# Shaping an antibody against dihydroneopterin aldolase/epimerase

How can an antibody grip a largely helical surface where charged, polar and hydrophobic side chains lie side by side? It has to cover the greasy patches without stranding polar groups that water would otherwise satisfy. The target here is a dihydroneopterin aldolase/epimerase domain-containing protein from Helicobacteraceae. None of these antibodies has been made or assayed, so all structures and outcomes are computed.

Target sequence: MTLLIEHLKVEAIIGILPEEREKAQTILVDGSFSYVFAGNYLDYVAIKELITQHLISERFGLLEEALVSLHRELKESFEELTEVNLTLKKPDILRDCLVGASLSKHY

Starting antibody Fv: VH: EVQLVQSGGGLVKPGGSLRLSCAASGISFIYANLSWVRQAPGKGLEWVSVINLVNRTHYADSVKGRFTISRDNSKNTLYLQMNSLRAEDTAVYYCARLEIDYEEPKLNDYWGQGTLVTVSS VL: DIQMTQSPSSLSASVGDRVTITCRASQSIGSNVNWYQQKPGKAPKLLIYAASYLQSGVPSRFSGSGSETEFTLTISSLHPDDFATYYCQQFSFSGLHTFGQGTKVEIK

Predicted starting complex, target first:
């Protein structure tokens, strides 16, 4: 069973540039969350809230750091997860391209 | 107006049990990360336990195996069940919630008024 | 298992003085530090989160700095309302939330 969360928008401090440390910017989140179906469904509201709250509170520098941290928190919170794919993008930082990072983990 | 109202403290003998309660109004505990923090008389703050938005729990080593954090979202209430109490558990216990403000991405802190627990013969 | 060590444990200062309190983490924690103020008989109050970001409603004379293992709370010009005990805290959204032992700021 795979849950999808697509086009989640989070306003957070992210990035290493001085401007990025001062003002929140949009982070676009796309993810897939695979798990073993065993009578309890995966709560997609809880996953969305964990991702959102974590990104806002931790104020990550690199997207890669955010991805590593999110994967750890998701697996610790949802032990039934067998695979997590996450993509984070910063749509507003560059005028001429969309910058992002992706991390997939199998458990 | 957000209020966290605590109850359930008191005097108890070593080895005894108490349950602390923290009821919220003006804010929902659903999907919240909730904590217990204690302060022994004349001492600093000590984190005791946290329950996260998916009911995963973490405990300080000093209370692990003796204390149980839980919540009842239908009553908007956080609990701390304290068993096998010791003299060193004597403290004021605070419940706390850190709320993320999505419009201004920053943390807001809410604290209960504190509940005194005294463990003495 | 992160330890947070504050210094000094107490200090005496006069109104108008610059006050600096330091906090050292036993391992690197990035910027995951909060600072709290506590007055006698009251619950703690958040001043600074993520090492350097001022909480809404906190006067601008308070500031925070540092990263990784060393963090500083500064009061640029002490006010009568600032005589209190200050705590640093390692803050992880779903993990351990270790406090420093506290720094009491007293009137000289």
């Amino acid at each position: 069973m795979t849950l999808l969360i697509e086009h989640l928008k989070v306003e957070a401090i992210i990035g290493i540039l001085p401007e990025e440390r001062e003002k929140a910017q949009t982070i676009l989140v796309d993810g897939s969350f695979s798990y073993v179906f065993a009578g309890n469904y995966l709560d997609y509201v809880a996953i969305k809230e964990l991702i959102t709250q974590h990104l806002i509170s931790e104020r990550f520098g690199l997207l890669e750091e955010a991805l590593v941290s999110l994967h750890r928190e998701l697996k610790e919170s949802f032990e039934e997860l067998t695979e997590v794919n996450l993509t984070l993008k910063k749509p507003d930082i560059l005028r001429d391209c969309l910058v992002g990072a992706s991390l997939s983990k199998h458990y | 107006e957000v209020q966290l109202v605590q109850s359930g403290g008191g005097l108890v003998k070593p080895g005894g049990s108490l349950r602390l309660s923290c009821a919220a109004s003006g804010i929902s505990f659903i999907y919240a990360n909730l904590s217990w923090v204690r302060q022994a008389p004349g001492k600093g703050l000590e984190w005791v336990s946290v329950i996260n938005l998916v009911n995963r729990t973490h405990y300080a080593d000093s209370v692990k195996g003796r204390f149980t954090i839980s919540r009842d979202n239908s009553k908007n209430t956080l609990y701390l069940q304290m068993n096998s109490l010791r003299a060193e558990d004597t403290a004021v216990y605070y419940c706390a919630r850190l709320e993320i403000d999505y419009e201004e991405p920053k943390l807001n802190d809410y604290w209960g008024q504190g509940t005194l627990v005294t463990v003495s013969s | 298992d992160i330890q947070m060590t504050q210094s000094p444990s107490s200090l005496s200062a006069s109104v108008g003085d610059r006050v600096t309190i330091t906090c050292r983490a036993s391992q690197s924690i990035g910027s995951n530090v909060n600072w709290y103020q506590q007055k006698p008989g009251k619950a703690p109050k958040l001043l600074i989160y993520a090492a350097s970001y001022l909480q809404s409603g906190v006067p601008s004379r308070f500031s925070g700095s540092g990263s990784e293992t060393e963090f500083t709370l500064t009061i640029s010009s002490l006010h009568p309302d600032d005589f209190a005990t200050y705590y640093c805290q390692q803050f992880s959204f779903s993990g351990l939330h270790t406090f420093g032992q506290g720094t009491k700021v007293e009137i000289k």

Numbering is sequential along each chain. Binder residues are marked heavy-chain or light-chain, and all others are the target's. Each step modifies the parent, the best design so far.

## Step 1: heavy-chain L107->T / light-chain F91->K

The starting antibody has no reliable pose, so its contacts are unknown. What happens when hydrophobic residues in CDR-H3 and CDR-L3 turn polar?

Result: The variant is predicted to bind more weakly and is dropped. Its pose is also uncertain, leaving no contacts to explain why.

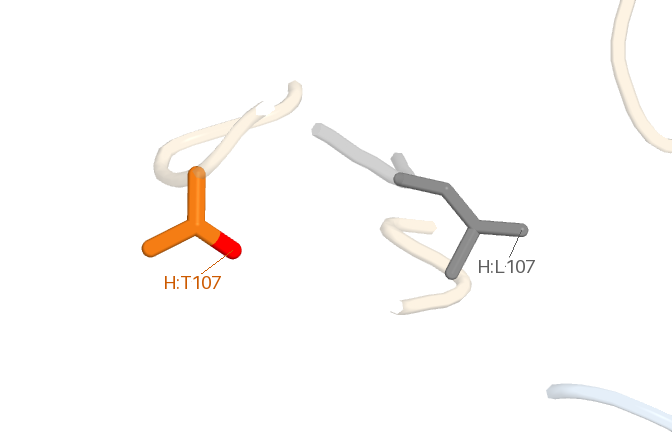
Heavy-chain L107->T, with the old binder overlaid on the new pose and no target residue near enough to draw; close-ups show old side chains in gray, new ones in orange and the target in blue. Throughout, dashed lines are the polar contacts of just the one model drawn; a bond that most other predictions lack is treated as absent in the text.

## Step 2: light-chain Y49->E / F93->Y

Again the old contacts are unknown. What comes of an acid in the framework and an added hydroxyl in CDR-L3?

Result: This pair is predicted to bind far more tightly and becomes the parent. A credible pose emerges, with light-chain E49 forming a salt bridge to R59. Light-chain Y93 lies against Q53, H54 and E58, hydrogen-bonds to Q53 and makes a backbone hydrogen bond with E58. Either replacement, or both, may anchor the antibody.

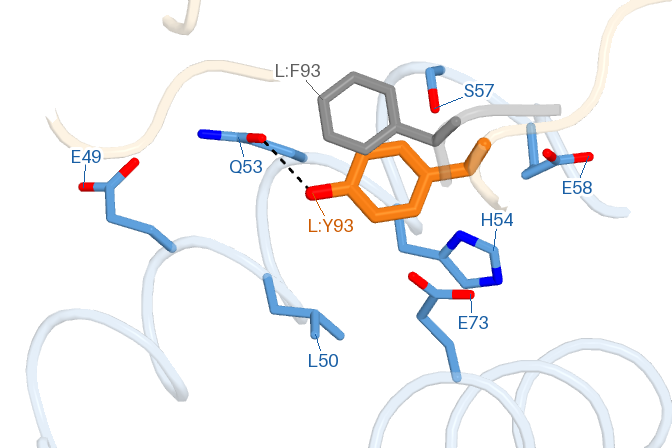
Light-chain F93->Y with target Q53, H54, E58 and their neighbors.

## Step 3: heavy-chain V54->A / light-chain H97->G

Heavy-chain V54 in CDR-H2 rests on S77 and F78, while light-chain H97 in CDR-L3 has no lasting target contact. What does trimming both do?

Result: The design is predicted to bind more tightly, and both replacements carry forward. Alanine keeps valine's partners, and glycine stays clear of the target. Heavy-chain Y102 gains contact with E49, while heavy-chain P105 loses E11, A12 and R59. The loops may settle better, though the contacts give no clear reason.

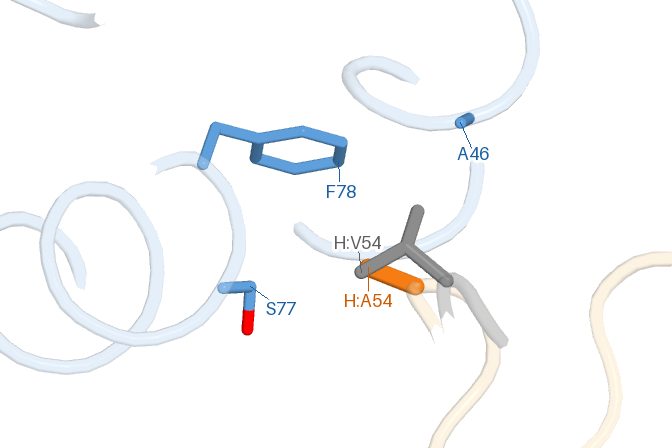
Heavy-chain V54->A with target A46, S77 and F78.

## Step 4: heavy-chain Y31->L / light-chain Y93->F

Heavy-chain Y31 in CDR-H1 hydrogen-bonds to D43 and covers D43, V45, A46 and E49. Light-chain Y93 hydrogen-bonds to Q53 and touches Q53, H54, E58 and E73. How do purely hydrophobic side chains compare?

Result: They are predicted to bind more weakly, so the parent stays. Both side-chain hydrogen bonds vanish, though the backbone ones survive. Leucine covers only A46 and E49, and phenylalanine only Q53. These polar surroundings probably suit tyrosine, but the two effects cannot be separated here.

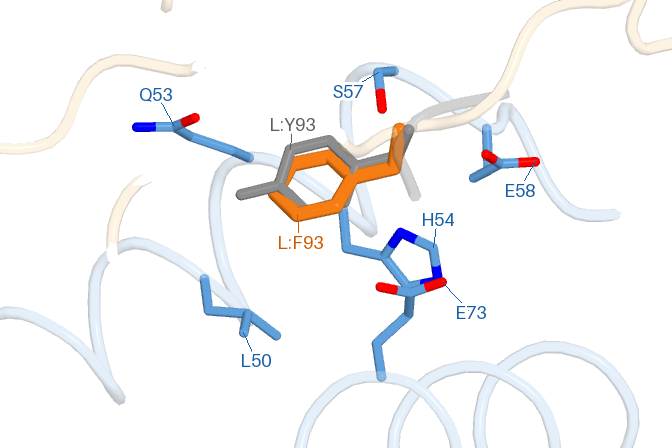
Light-chain Y93->F with target Q53, H54, E58, E73 and their neighbors.

## Step 5: light-chain G30->R

This CDR-L1 glycine makes no persistent contact with the target. What does a long, positive side chain do here?

Result: With arginine, the antibody is predicted to bind more tightly, making it the new parent. Light-chain R30 forms a salt bridge with E58, hydrogen-bonds to its backbone and leans on F60. These additions seem to outweigh the packing lost between heavy-chain R56 and E76.

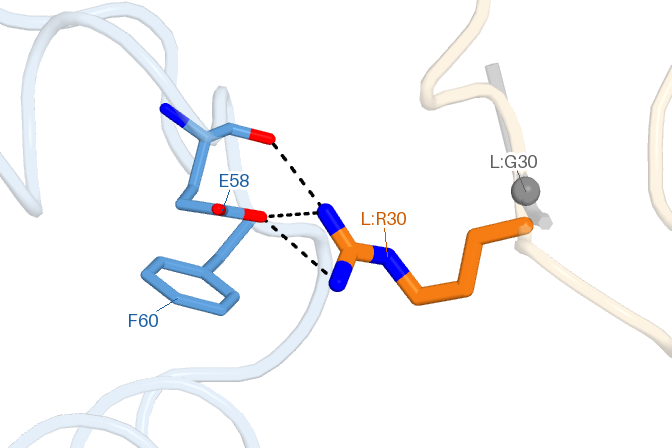
Light-chain G30->R with target E58 and F60.

## Step 6: heavy-chain Y102->D / light-chain S94->R

Heavy-chain Y102 in CDR-H3 hydrogen-bonds to E49 and Q53 and lies across both, along with T52 and I56. Light-chain S94 in CDR-L3 hydrogen-bonds to E73. How do charges fare at these positions?

Result: The pair is predicted to bind far more weakly and is discarded. Aspartate gives up the ring's contacts and sits near the like-charged E49, where repulsion is likely. Arginine trades the E73 bond for a salt bridge with E76, and its own effect is unknown.

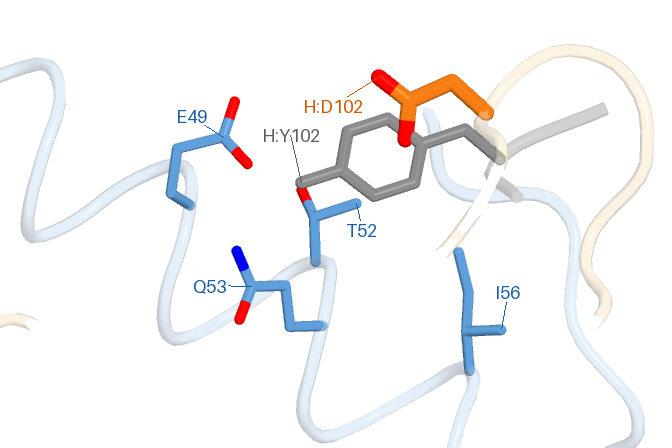
Heavy-chain Y102->D with target E49, T52, Q53 and I56.

## Step 7: heavy-chain K106->L / light-chain A50->E

Heavy-chain K106 in CDR-H3 grazes I56 and R59, and light-chain A50 in CDR-L2 just brushes R59. What follows from removing a positive charge and adding a negative one?

Result: The parent stays, as this variant is predicted to bind far more weakly. Glutamate meets R59 without forming a salt bridge, and leucine only skims it. Heavy-chain P105 loses its packing with A24 and I56, and heavy-chain Y102 with E49. CDR-H3 may be displaced, though by which replacement is unclear.

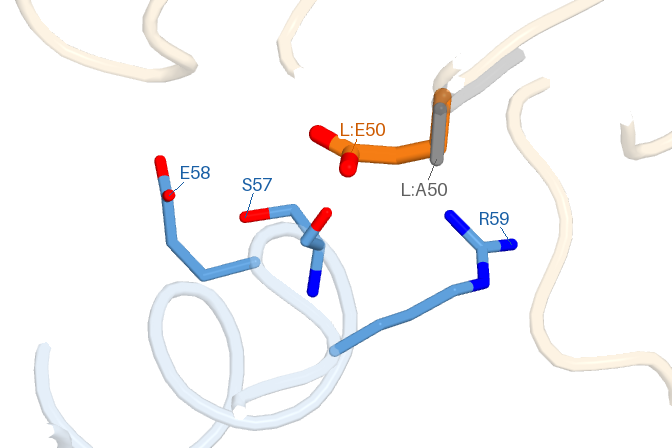
Light-chain A50->E with target S57, E58 and R59.

## Step 8: heavy-chain L53->A / Y102->R

Heavy-chain L53 in CDR-H2 nestles against A46, E49 and L50, while heavy-chain Y102 spans E49, T52, Q53 and I56. What if the first shrinks and the second turns positive?

Result: The combination is predicted to bind more weakly and is set aside. Alanine hardly reaches leucine's partners. Arginine forms a salt bridge with E49 but approaches the positive K48 and lacks the ring's packing. Lost surface contact at either position could be responsible.

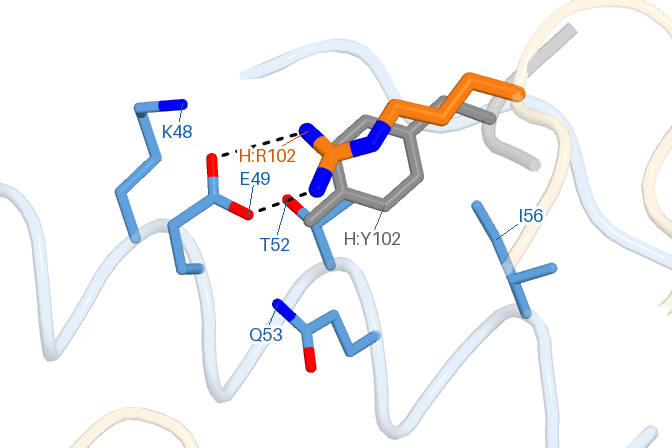
Heavy-chain Y102->R with target K48, E49, T52, Q53 and I56.

## Step 9: heavy-chain Y102->L

This tyrosine combines broad packing with hydrogen bonds to E49 and Q53. How does an aliphatic side chain compare?

Result: The leucine variant is predicted to bind more weakly and is not kept. It makes only glancing contact with T52 and I56 and loses both hydrogen bonds. Hydrophobicity alone appears insufficient here.

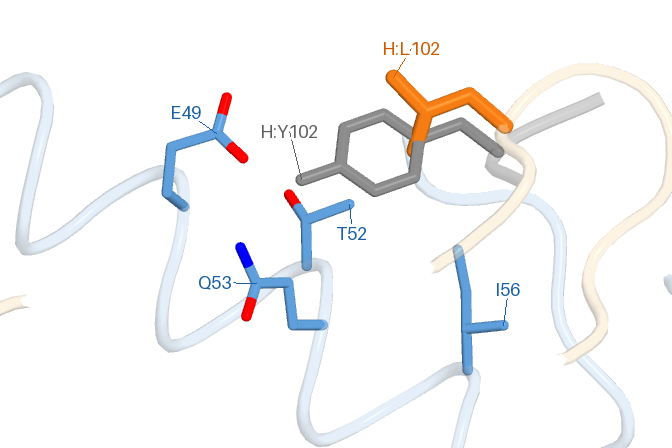
Heavy-chain Y102->L with target E49, T52, Q53 and I56.

## Step 10: heavy-chain R56->K / light-chain R30->Y

Heavy-chain R56 in CDR-H2 forms a salt bridge with E79, touches S77 and hydrogen-bonds to the E76 backbone. Light-chain R30 engages E58 and F60. What happens when both arginines are exchanged?

Result: The design is predicted to bind more weakly, leaving the parent in place. Lysine retains only the salt bridge, and tyrosine abandons E58 and F60 for a hydrogen bond to E65. Arginine's ability to hold an acid and a backbone carbonyl at once may matter at either site.

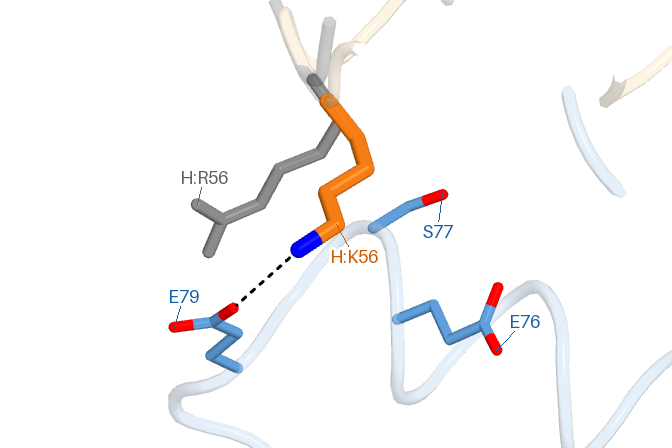
Heavy-chain R56->K with target E76, S77 and E79.

## Step 11: heavy-chain Y31->L

This tyrosine covers D43, V45, A46 and E49 and hydrogen-bonds to D43. What does leucine do on its own in the current parent?

Result: It is predicted to bind far more weakly and is dropped. The backbone hydrogen bond with Q53 persists, but contact with D43 and V45 disappears, as does heavy-chain Y102's packing on E49. Tyrosine's reach and hydroxyl probably secure this edge of the interface.

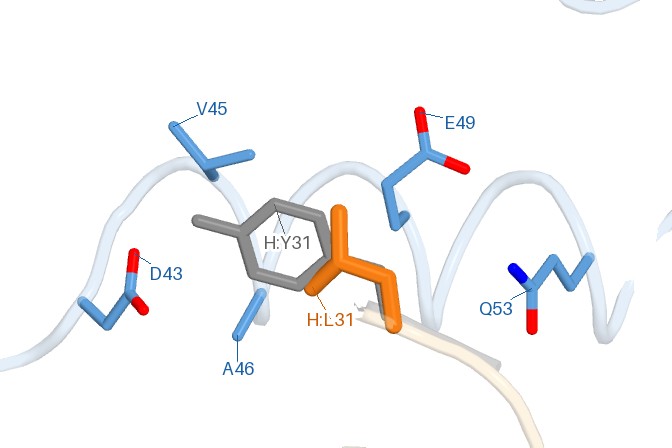
Heavy-chain Y31->L with target D43, V45, A46, E49 and Q53.

## Step 12: heavy-chain A54->S / light-chain E49->K

Heavy-chain A54 sits against S77 and F78, and light-chain E49 pairs with R59. What is the effect of an added hydroxyl and a reversed charge?

Result: Together they are predicted to bind far more weakly, and neither carries forward. Serine preserves the packing and adds a hydrogen bond to the S77 backbone, whereas lysine has no stable target contact. Losing the R59 salt bridge is the likelier cause, though it is not isolated.

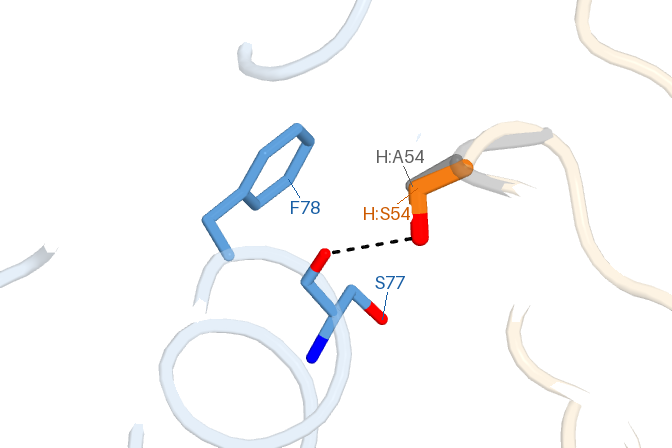
Heavy-chain A54->S with target S77 and F78.

## Step 13: heavy-chain L53->R / light-chain S94->T

Heavy-chain L53 contacts A46, E49 and L50, and light-chain S94 bonds to E73. How do a long cation and an extra methyl group fare?

Result: This variant is predicted to bind far more weakly, so the parent remains. The pose becomes unreliable. Arginine may fit poorly against A46 and L50, but threonine could also contribute.

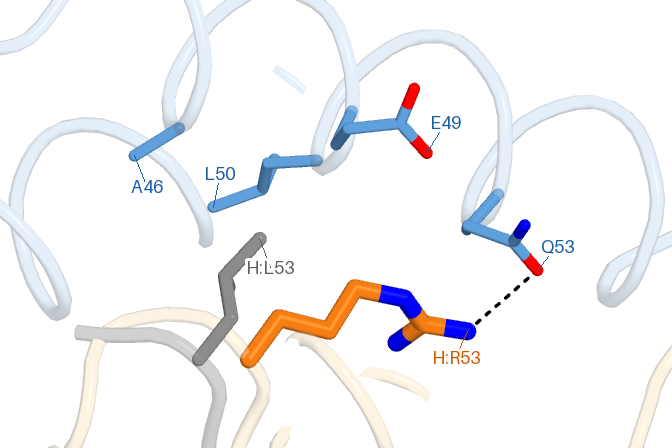
Heavy-chain L53->R with target A46, E49, L50 and Q53.

## Step 14: heavy-chain Y102->F

The tyrosine's ring lies along the target helix, with hydrogen bonds to E49 and Q53. What does removing just the hydroxyl do?

Result: The phenylalanine variant is predicted to bind more weakly and is not adopted. It still covers T52, Q53 and I56 but loses both hydrogen bonds and its contact with E49. The hydroxyl thus appears to add something the ring cannot supply.

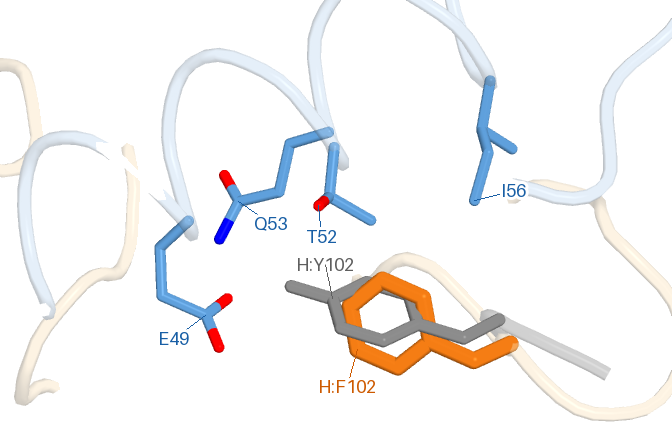
Heavy-chain Y102->F with target E49, T52, Q53 and I56.

## Step 15: heavy-chain L53->W

Leucine occupies the patch formed by A46, E49 and L50. What happens with a larger hydrophobic side chain?

Result: With tryptophan, the antibody is predicted to bind far more weakly, and the parent stands. No dependable pose remains to explain the loss. Given the alanine and arginine variants too, the patch plausibly suits a medium-sized nonpolar residue.

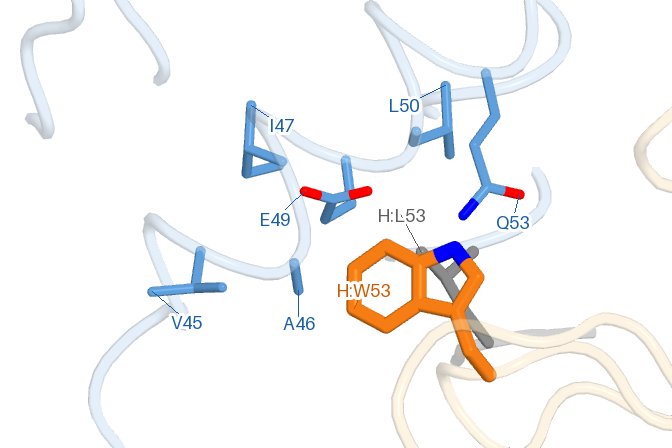
Heavy-chain L53->W with target A46, E49, L50 and their neighbors.

## The best design

The design from step 5 is the best overall, with a well-defined modelled interface, and is predicted to bind far more tightly than the start. It carries heavy-chain V54->A and light-chain G30->R / Y49->E / F93->Y / H97->G.

Its sequence: VH: EVQLVQSGGGLVKPGGSLRLSCAASGISFIYANLSWVRQAPGKGLEWVSVINLANRTHYADSVKGRFTISRDNSKNTLYLQMNSLRAEDTAVYYCARLEIDYEEPKLNDYWGQGTLVTVSS VL: DIQMTQSPSSLSASVGDRVTITCRASQSIRSNVNWYQQKPGKAPKLLIEAASYLQSGVPSRFSGSGSETEFTLTISSLHPDDFATYYCQQFSYSGLGTFGQGTKVEIK

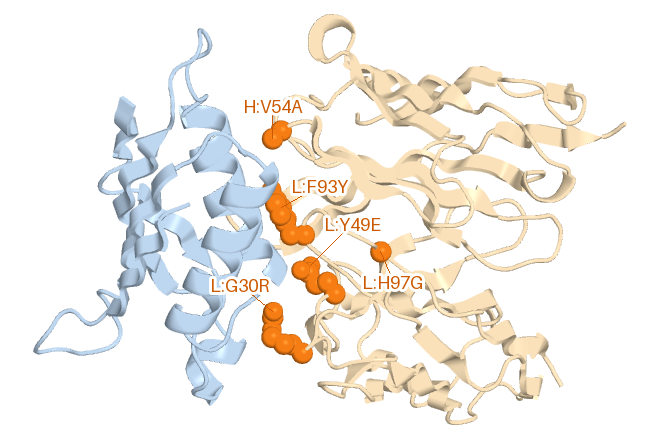
The whole final complex, with the target pale blue, the binder pale orange and side chains that differ from the start as orange spheres.

## What does this target want from a binder?

Along the surface from D43 to E58, the predictions favor tyrosines that both pack and hydrogen-bond: heavy-chain Y31 at D43, heavy-chain Y102 at E49 and Q53, and light-chain Y93 at Q53. Single replacements support the first two, while the third rests on paired changes. Nonpolar contacts fill in around them, with heavy-chain L53 on A46 and L50, heavy-chain I100 and P105 on I56, and a small heavy-chain A54 on S77 and F78.

The predictions also favor specifically matched charges: light-chain R30 with E58 and, less directly supported, light-chain E49 with R59 and heavy-chain R56 with E79.

They disfavor removing the tyrosine hydroxyls, shrinking or enlarging heavy-chain L53, placing an acid beside target E49 and reversing the charge that faces R59. Even a new salt bridge appears to be a poor trade when it comes with lost packing and hydrogen bonds.